Engineer: What is the target, and where is its site?

Analyst: It is a winged helix DNA-binding domain-containing protein from Actinomycetes, possibly just one domain of it. The site spans an N-terminal loop and nearby helices, plus a helix toward the C-terminus.

Engineer: The target sequence is: MSVTEPTADALPQLEQLLLDPTRLTIVSLVSATNWCEFAFVRANAQLSDSALSKQLTTLGGAGLVEIRKGYVGRRPRTWVRATPAGRERLRTHLAGLQQIADRAQQAAAGLPDDDTDPGTGTSAS

The starting binder, a nanobody, is: QVQLVESGGGVVQPGRSLRLSCAASGSISNIVLMGWYRQAPGKQRELVASITSGDSYTNYADSVKGRFTISRDNSKNTMYLQMNSLKPEDTAVYYCYALQMTRTISGFRLADIYWGQGTQVTVSS

Structure prediction before any mutation:
Amino acid sequence: MSVTEPTADALPQLEQLLLDPTRLTIVSLVSATNWCEFAFVRANAQLSDSALSKQLTTLGGAGLVEIRKGYVGRRPRTWVRATPAGRERLRTHLAGLQQIADRAQQAAAGLPDDDTDPGTGTSAS
Amino acid sequence: QVQLVESGGGVVQPGRSLRLSCAASGSISNIVLMGWYRQAPGKQRELVASITSGDSYTNYADSVKGRFTISRDNSKNTMYLQMNSLKPEDTAVYYCYALQMTRTISGFRLADIYWGQGTQVTVSS
């Protein structure tokens, strides 16, 4: 009922932390499988050890990922997975982004169409 | 593939303004989020601002809120960052990024992230 926010087309709730492309990459990677080793996540996110560790601490504190520390032999190892809530929040976030994009495309398609002759891009749905 | 080209960087005195541009080209369908990252010498990369498709949602880092404004011109596939009241702490390489949503093979939606080459902003007295 606020005049400033249309109720029928209210914006979907987005995850503030996942608007950062680095964090989105990390959560997406670890959501696609069960436990991922730190080194696998680091390589695919193209981060340093310290940068990834900081990101995992932030994501873990928000409940998006779970961090497990242990050993393989005498060597320390760190594993990461998305929590069940993290997977759902990621899915909802991505769906929200797509919904916003779809609404923007629908608004553009509703603009006045005069007799336009471009070979591509303006009349395709 | 998406190509992103930044422009508008430069050297300015504290308190002055700059406007950065990021033009997207190539296979640009379904870009759902664009934004700016920055990296100062010796520091970690940080998200500066992001904007959804259709400009219905914007997000800013606390350090730039109230001074920086992100916007899009969908007709030119170009995103802008208006940077007012610049401080020496804003000195960094600024990178634009774009998030493109893709169809999933396993039902899990994946996002591809594209980065520009970076443009230098230097604020010095």

How do they meet?

Analyst: All structures and outcomes here are computed predictions, untested by experiment. Numbering is sequential along each chain, not an antibody scheme. The binder's Tyr37 hydrogen-bonds to target Asp20 and Thr22, and its Tyr97 to the backbone of target Leu19. Its CDR loops reach target Leu94, Leu97, Ile100 and Ala101.

Engineer: Is p.Arg109Leu, in CDR3, expected to enhance or reduce affinity?

Analyst: It is expected to do neither. Arginine already rests against target Leu94. Leucine keeps that contact and adds target Gln98, while binder Met101 reaches target Leu97, but this brings no clear benefit. The starting design remains the incumbent.

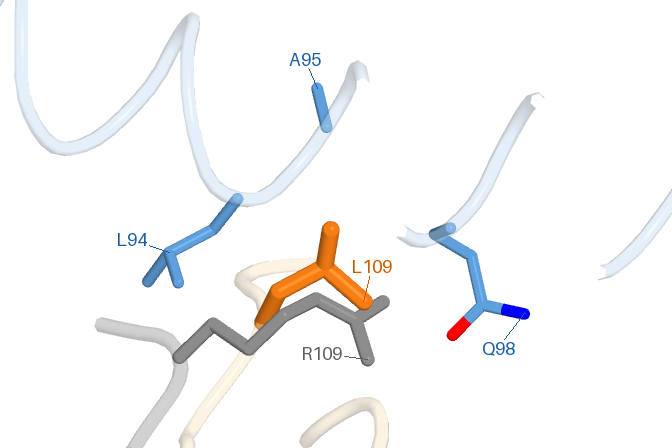
Position 109 in p.Arg109Leu beside target Leu94, Ala95 and Gln98, with the old side chain gray, the new one orange and target residues blue. The close-ups each come from a single predicted structure, whose polar contacts are dashed; a bond that most other predictions lack is treated as absent in the text.

Engineer: Do p.Val32Ile in CDR1 and p.Ser56Thr in CDR2 undermine what the incumbent does well?

Analyst: Yes, severely, by prediction. Val32 sits against target Leu97 and Ala101, and Ser56 grazes target Leu11 and Ile100. The variant has no reliable placement. Isoleucine might crowd the helix, but either mutation could be responsible.

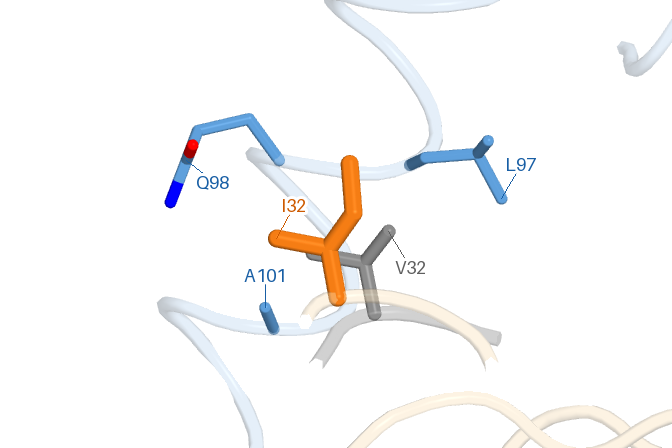
The p.Val32Ile mutation near target Leu97, Gln98 and Ala101.

Engineer: Would p.Ser56Val with CDR3's p.Ile113Val help or hurt the interaction?

Analyst: Neither, really, in the model. Val56 makes nonpolar contact with target Leu11 and Ile100, which serine only brushes. Shortening Ile113 loosens its contact with target Pro21, so the effects may cancel. The incumbent stays.

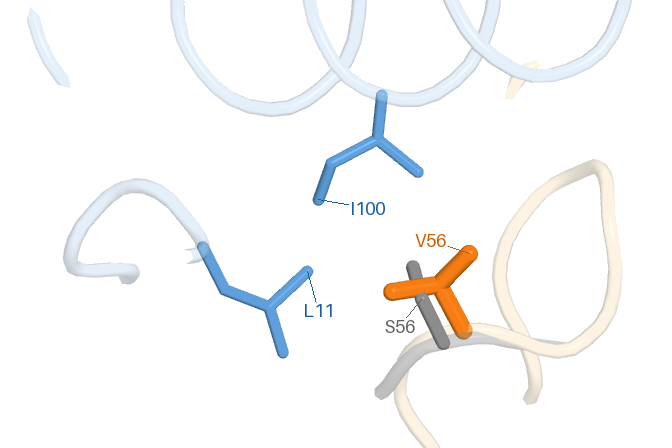
The p.Ser56Val mutation beside target Leu11 and Ile100.

Engineer: So if I introduce p.Leu33Arg in CDR1 with p.Ile113Met, does binding go down?

Analyst: Yes, predicted binding drops sharply. Leu33 lies against target Leu19 and Ile113 against target Pro21, but the variant cannot be placed with confidence. A charge facing leucine is a plausible cause, though methionine is not cleared.

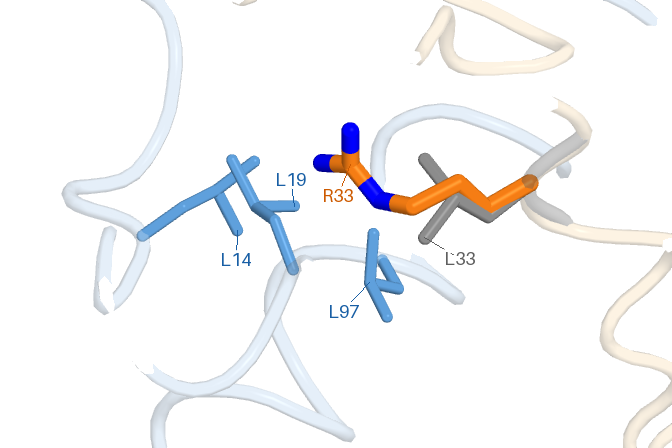
The p.Leu33Arg variant laid onto the earlier pose, near target Leu14, Leu19 and Leu97.

Engineer: With p.Leu33Glu and p.Ser56Thr, does the binder become less sticky?

Analyst: Yes, it is predicted to be far less sticky, again with no dependable pose. Either charge may be costly to bury where Leu33 meets target Leu19. However, Thr56 also appears in an earlier losing pair, so the blame is uncertain.

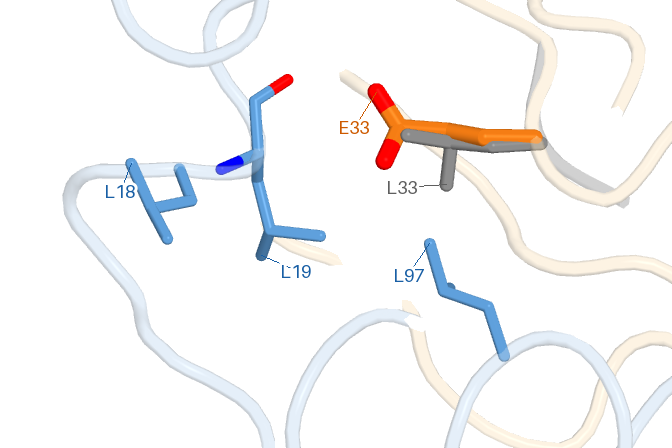
The p.Leu33Glu variant laid onto the earlier pose, near target Leu18, Leu19 and Leu97.

Engineer: Will the target be bound less tightly after p.Leu99Val in CDR3?

Analyst: No, it is predicted to be bound more tightly, and this variant becomes the incumbent. Both side chains meet target Leu24, so the contacts don't explain the gain. The smaller, beta-branched valine may simply fit more comfortably.

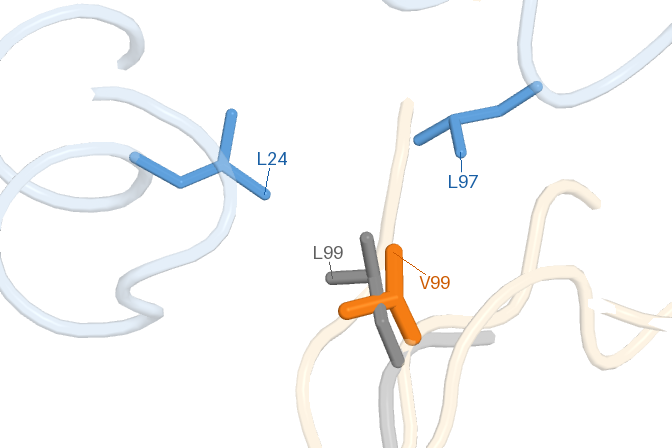
The p.Leu99Val mutation near target Leu24 and Leu97.

Engineer: Are p.Asn30Arg in CDR1 and p.Tyr57Arg in CDR2 expected to enhance or reduce affinity?

Analyst: They are expected to reduce it greatly. Position 30 loses its hydrogen bond to target Gln98. Arg57 keeps target Leu14 and bonds to the backbone of target Pro12, but gives up target Leu11. The pose moves, and this step cannot separate the two arginines' effects.

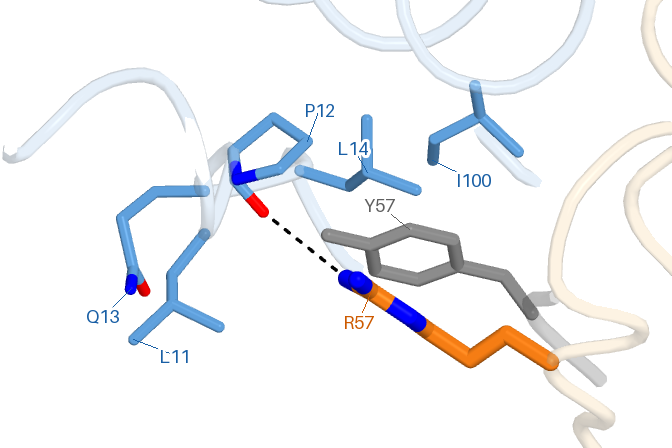
The p.Tyr57Arg mutation among target Leu11, Pro12, Gln13, Leu14 and Ile100.

Engineer: Does p.Ser53Ala in CDR2, together with p.Arg109Leu, undermine the incumbent?

Analyst: No, the prediction is that the pair builds on it, so both carry forward. Ala53 keeps serine's contact with target Ala101, without a hydroxyl facing that methyl group. In the incumbent, Arg109 meets target Gln98; leucine also covers target Leu94 and Ala95. Since leucine alone is neutral in the starting design, the gain could come from alanine or the combination, Val99 included.

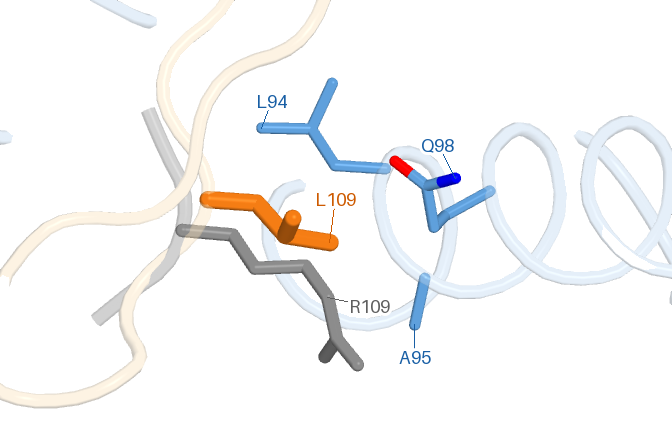
The p.Arg109Leu mutation against target Leu94, Ala95 and Gln98.

Engineer: Would p.Tyr97Lys and p.Arg103Tyr, both in CDR3, help or hurt?

Analyst: They hurt badly in the model. Lys97 stays against target Pro21 but swaps the backbone bond to target Leu19 for a bond to target Thr22. Position 103 loses its faint touch on target Gln98. The binder shifts, giving up contacts with target Asp20, Ile100 and Ala101, which suggests that Tyr97 helps set its orientation.

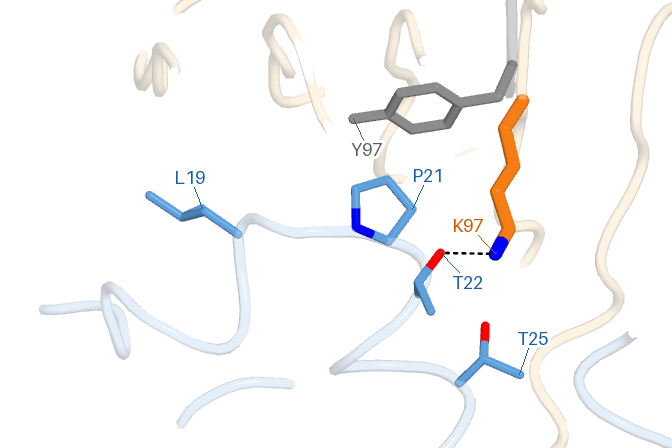
The p.Tyr97Lys mutation near target Leu19, Pro21, Thr22 and Thr25.

Engineer: If I introduce p.Ile113Val alone, does binding go down?

Analyst: No, predicted binding holds steady. Isoleucine nestles against target Pro21 and Leu24, whereas valine only skims them and Thr25. The extra carbon seems to contribute little. The incumbent keeps Ile113.

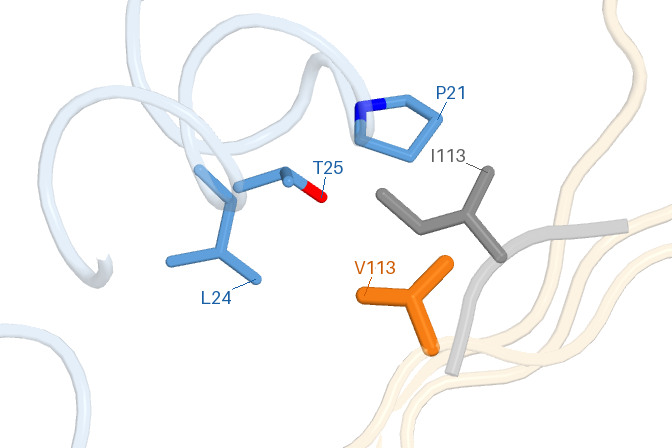
The p.Ile113Val mutation beside target Pro21, Leu24 and Thr25.

Engineer: Does p.Tyr57Phe make the binder less sticky?

Analyst: No, it is modelled as about equally sticky. Removing the hydroxyl costs a hydrogen bond to target Gln16, but the ring keeps target Leu14 and adds Leu11 and Leu19. That bond appears replaceable. The incumbent is unchanged.

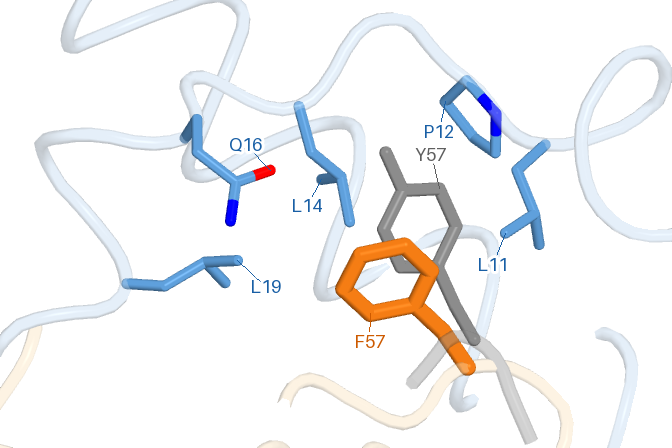
The p.Tyr57Phe mutation among target Leu11, Pro12, Leu14, Gln16 and Leu19.

Engineer: Will the target be bound less tightly after p.Tyr57Ala and p.Tyr97Leu?

Analyst: Yes, much less tightly, by prediction. Ala57 hardly reaches target Leu14 and cannot bond to target Gln16. Leu97 in the binder retains target Pro21 but has no hydroxyl for the Leu19 backbone. Contacts with target Asp20, Ala95 and Ile100 fall away, despite new ones at Pro21 and Thr22. Both losing pairs that replace Tyr97 break its backbone bond, though neither isolates it.

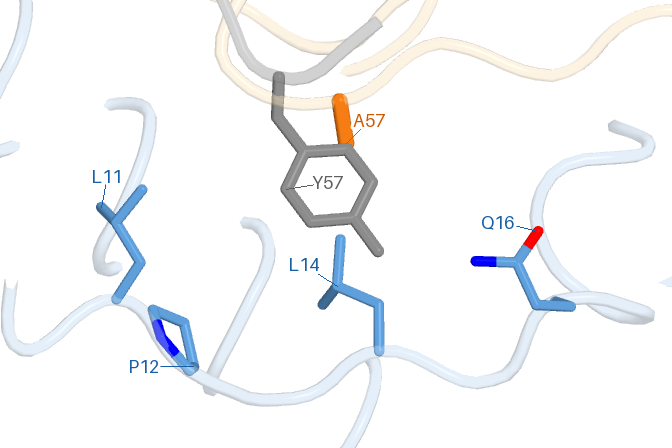
The p.Tyr57Ala mutation near target Leu11, Pro12, Leu14 and Gln16.

Engineer: Is p.Met101Val in CDR3, with p.Ile113Lys, expected to enhance or reduce affinity?

Analyst: A large reduction is expected. Methionine spans target Leu94 and Leu97, while valine just grazes Leu94 and Gln98. Lys113 leaves target Pro21 and Leu24 for Thr25. The pose slides and binder Tyr97 loses its backbone bond, although binder Ser50 picks one up. Short reach at 101, charge at 113, or both could be the cause.

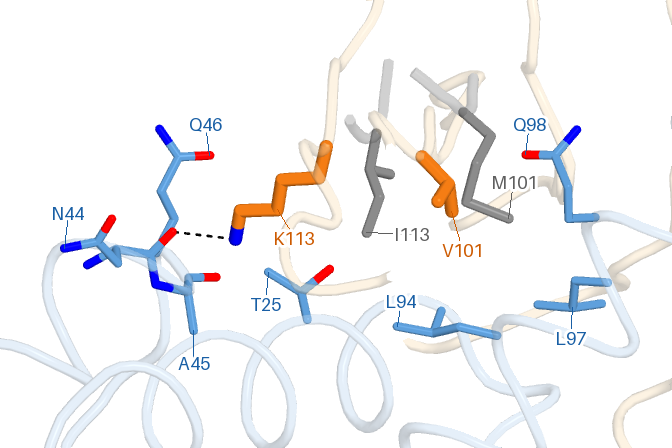
The p.Ile113Lys and p.Met101Val mutations near target Thr25, Asn44, Ala45, Gln46, Leu94, Leu97 and Gln98.

Engineer: Do p.Ser56Val and p.Met101Leu undermine the incumbent?

Analyst: No, they are predicted to improve on it, and both are kept. Ser56 has no stable contact, whereas valine engages target Leu11 and Ile100. Leu101 holds target Leu94 and trades Leu97 for Gln98. Binder Tyr57 gains target Ile100 and a bond to the Pro12 backbone, and binder Ala111 reaches Leu94, while Ile113 lets go of Pro21. Broader nonpolar coverage may explain the gain, but neither mutation can claim it alone.

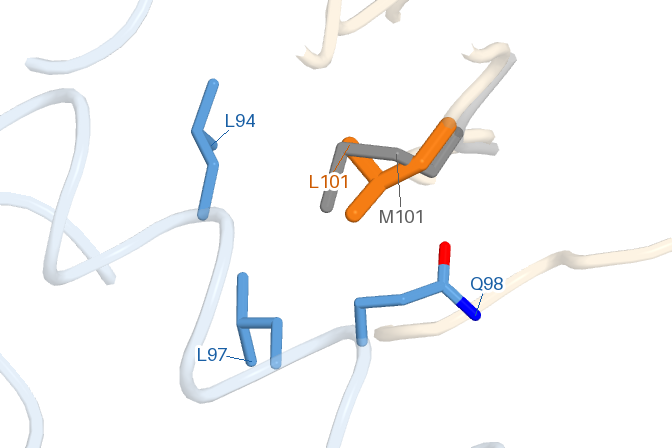
The p.Met101Leu mutation beside target Leu94, Leu97 and Gln98.

Engineer: Would p.Tyr57Pro help or hurt?

Analyst: Neither, really, in the prediction, so the incumbent stands. Proline abandons tyrosine's contacts with target Leu11, Pro12, Leu14 and Ile100. Binder Val56 also disengages, and Thr58 takes over from Asn59 at target Leu19. The contacts don't explain this tolerance, but it cautions against blaming the earlier losses on removing Tyr57.

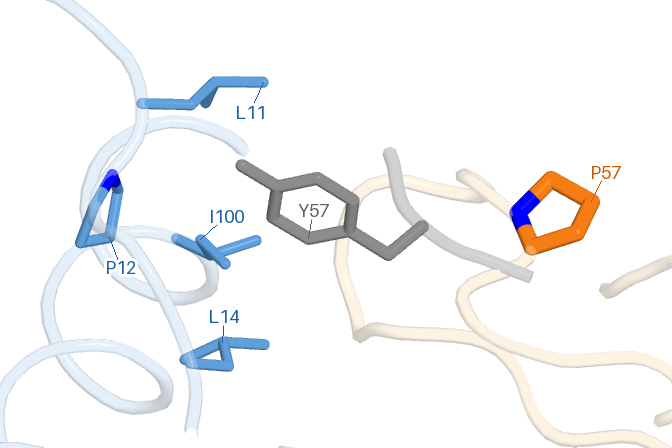
The p.Tyr57Pro mutation near target Leu11, Pro12, Leu14 and Ile100.

Engineer: Which design is best overall?

Analyst: The one carrying p.Ser53Ala, p.Ser56Val, p.Leu99Val, p.Met101Leu and p.Arg109Leu. It is predicted to bind far better than the start, with a confidently modelled interface.

Its sequence is: QVQLVESGGGVVQPGRSLRLSCAASGSISNIVLMGWYRQAPGKQRELVASITAGDVYTNYADSVKGRFTISRDNSKNTMYLQMNSLKPEDTAVYYCYAVQLTRTISGFLLADIYWGQGTQVTVSS

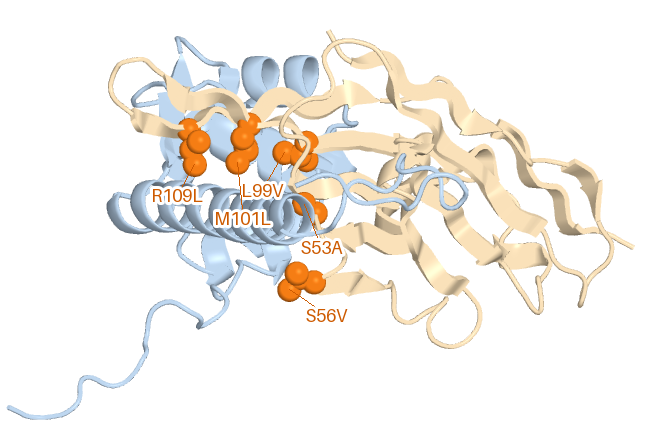
The final complex, with the target pale blue, the binder pale orange and side chains that differ from the start as orange spheres.

Engineer: What does this target want from a binder?

Analyst: The predictions favor polar anchors within a largely nonpolar surface. At target Leu19 to Thr22, the best design retains the binder's hydrogen-bonding Tyr37 and Tyr97, with Leu33 and Trp115 alongside. Valine at binder position 99, facing target Leu24, is the only gain shown in isolation.

Along the target helix from Leu94 to Ala101, the favored combination is leucine at binder positions 101 and 109, alanine at 53, and valine at 32 and 56, with Asn30 bonding to target Gln98. Position 57 tolerates phenylalanine or proline, and 113 tolerates valine.

The predictions discourage charges at 33 or 113, replacing Tyr97, threonine at 56, isoleucine at 32, valine at 101, and arginines at 30 and 57. Each warning comes from paired mutations, so the individual culprits remain uncertain.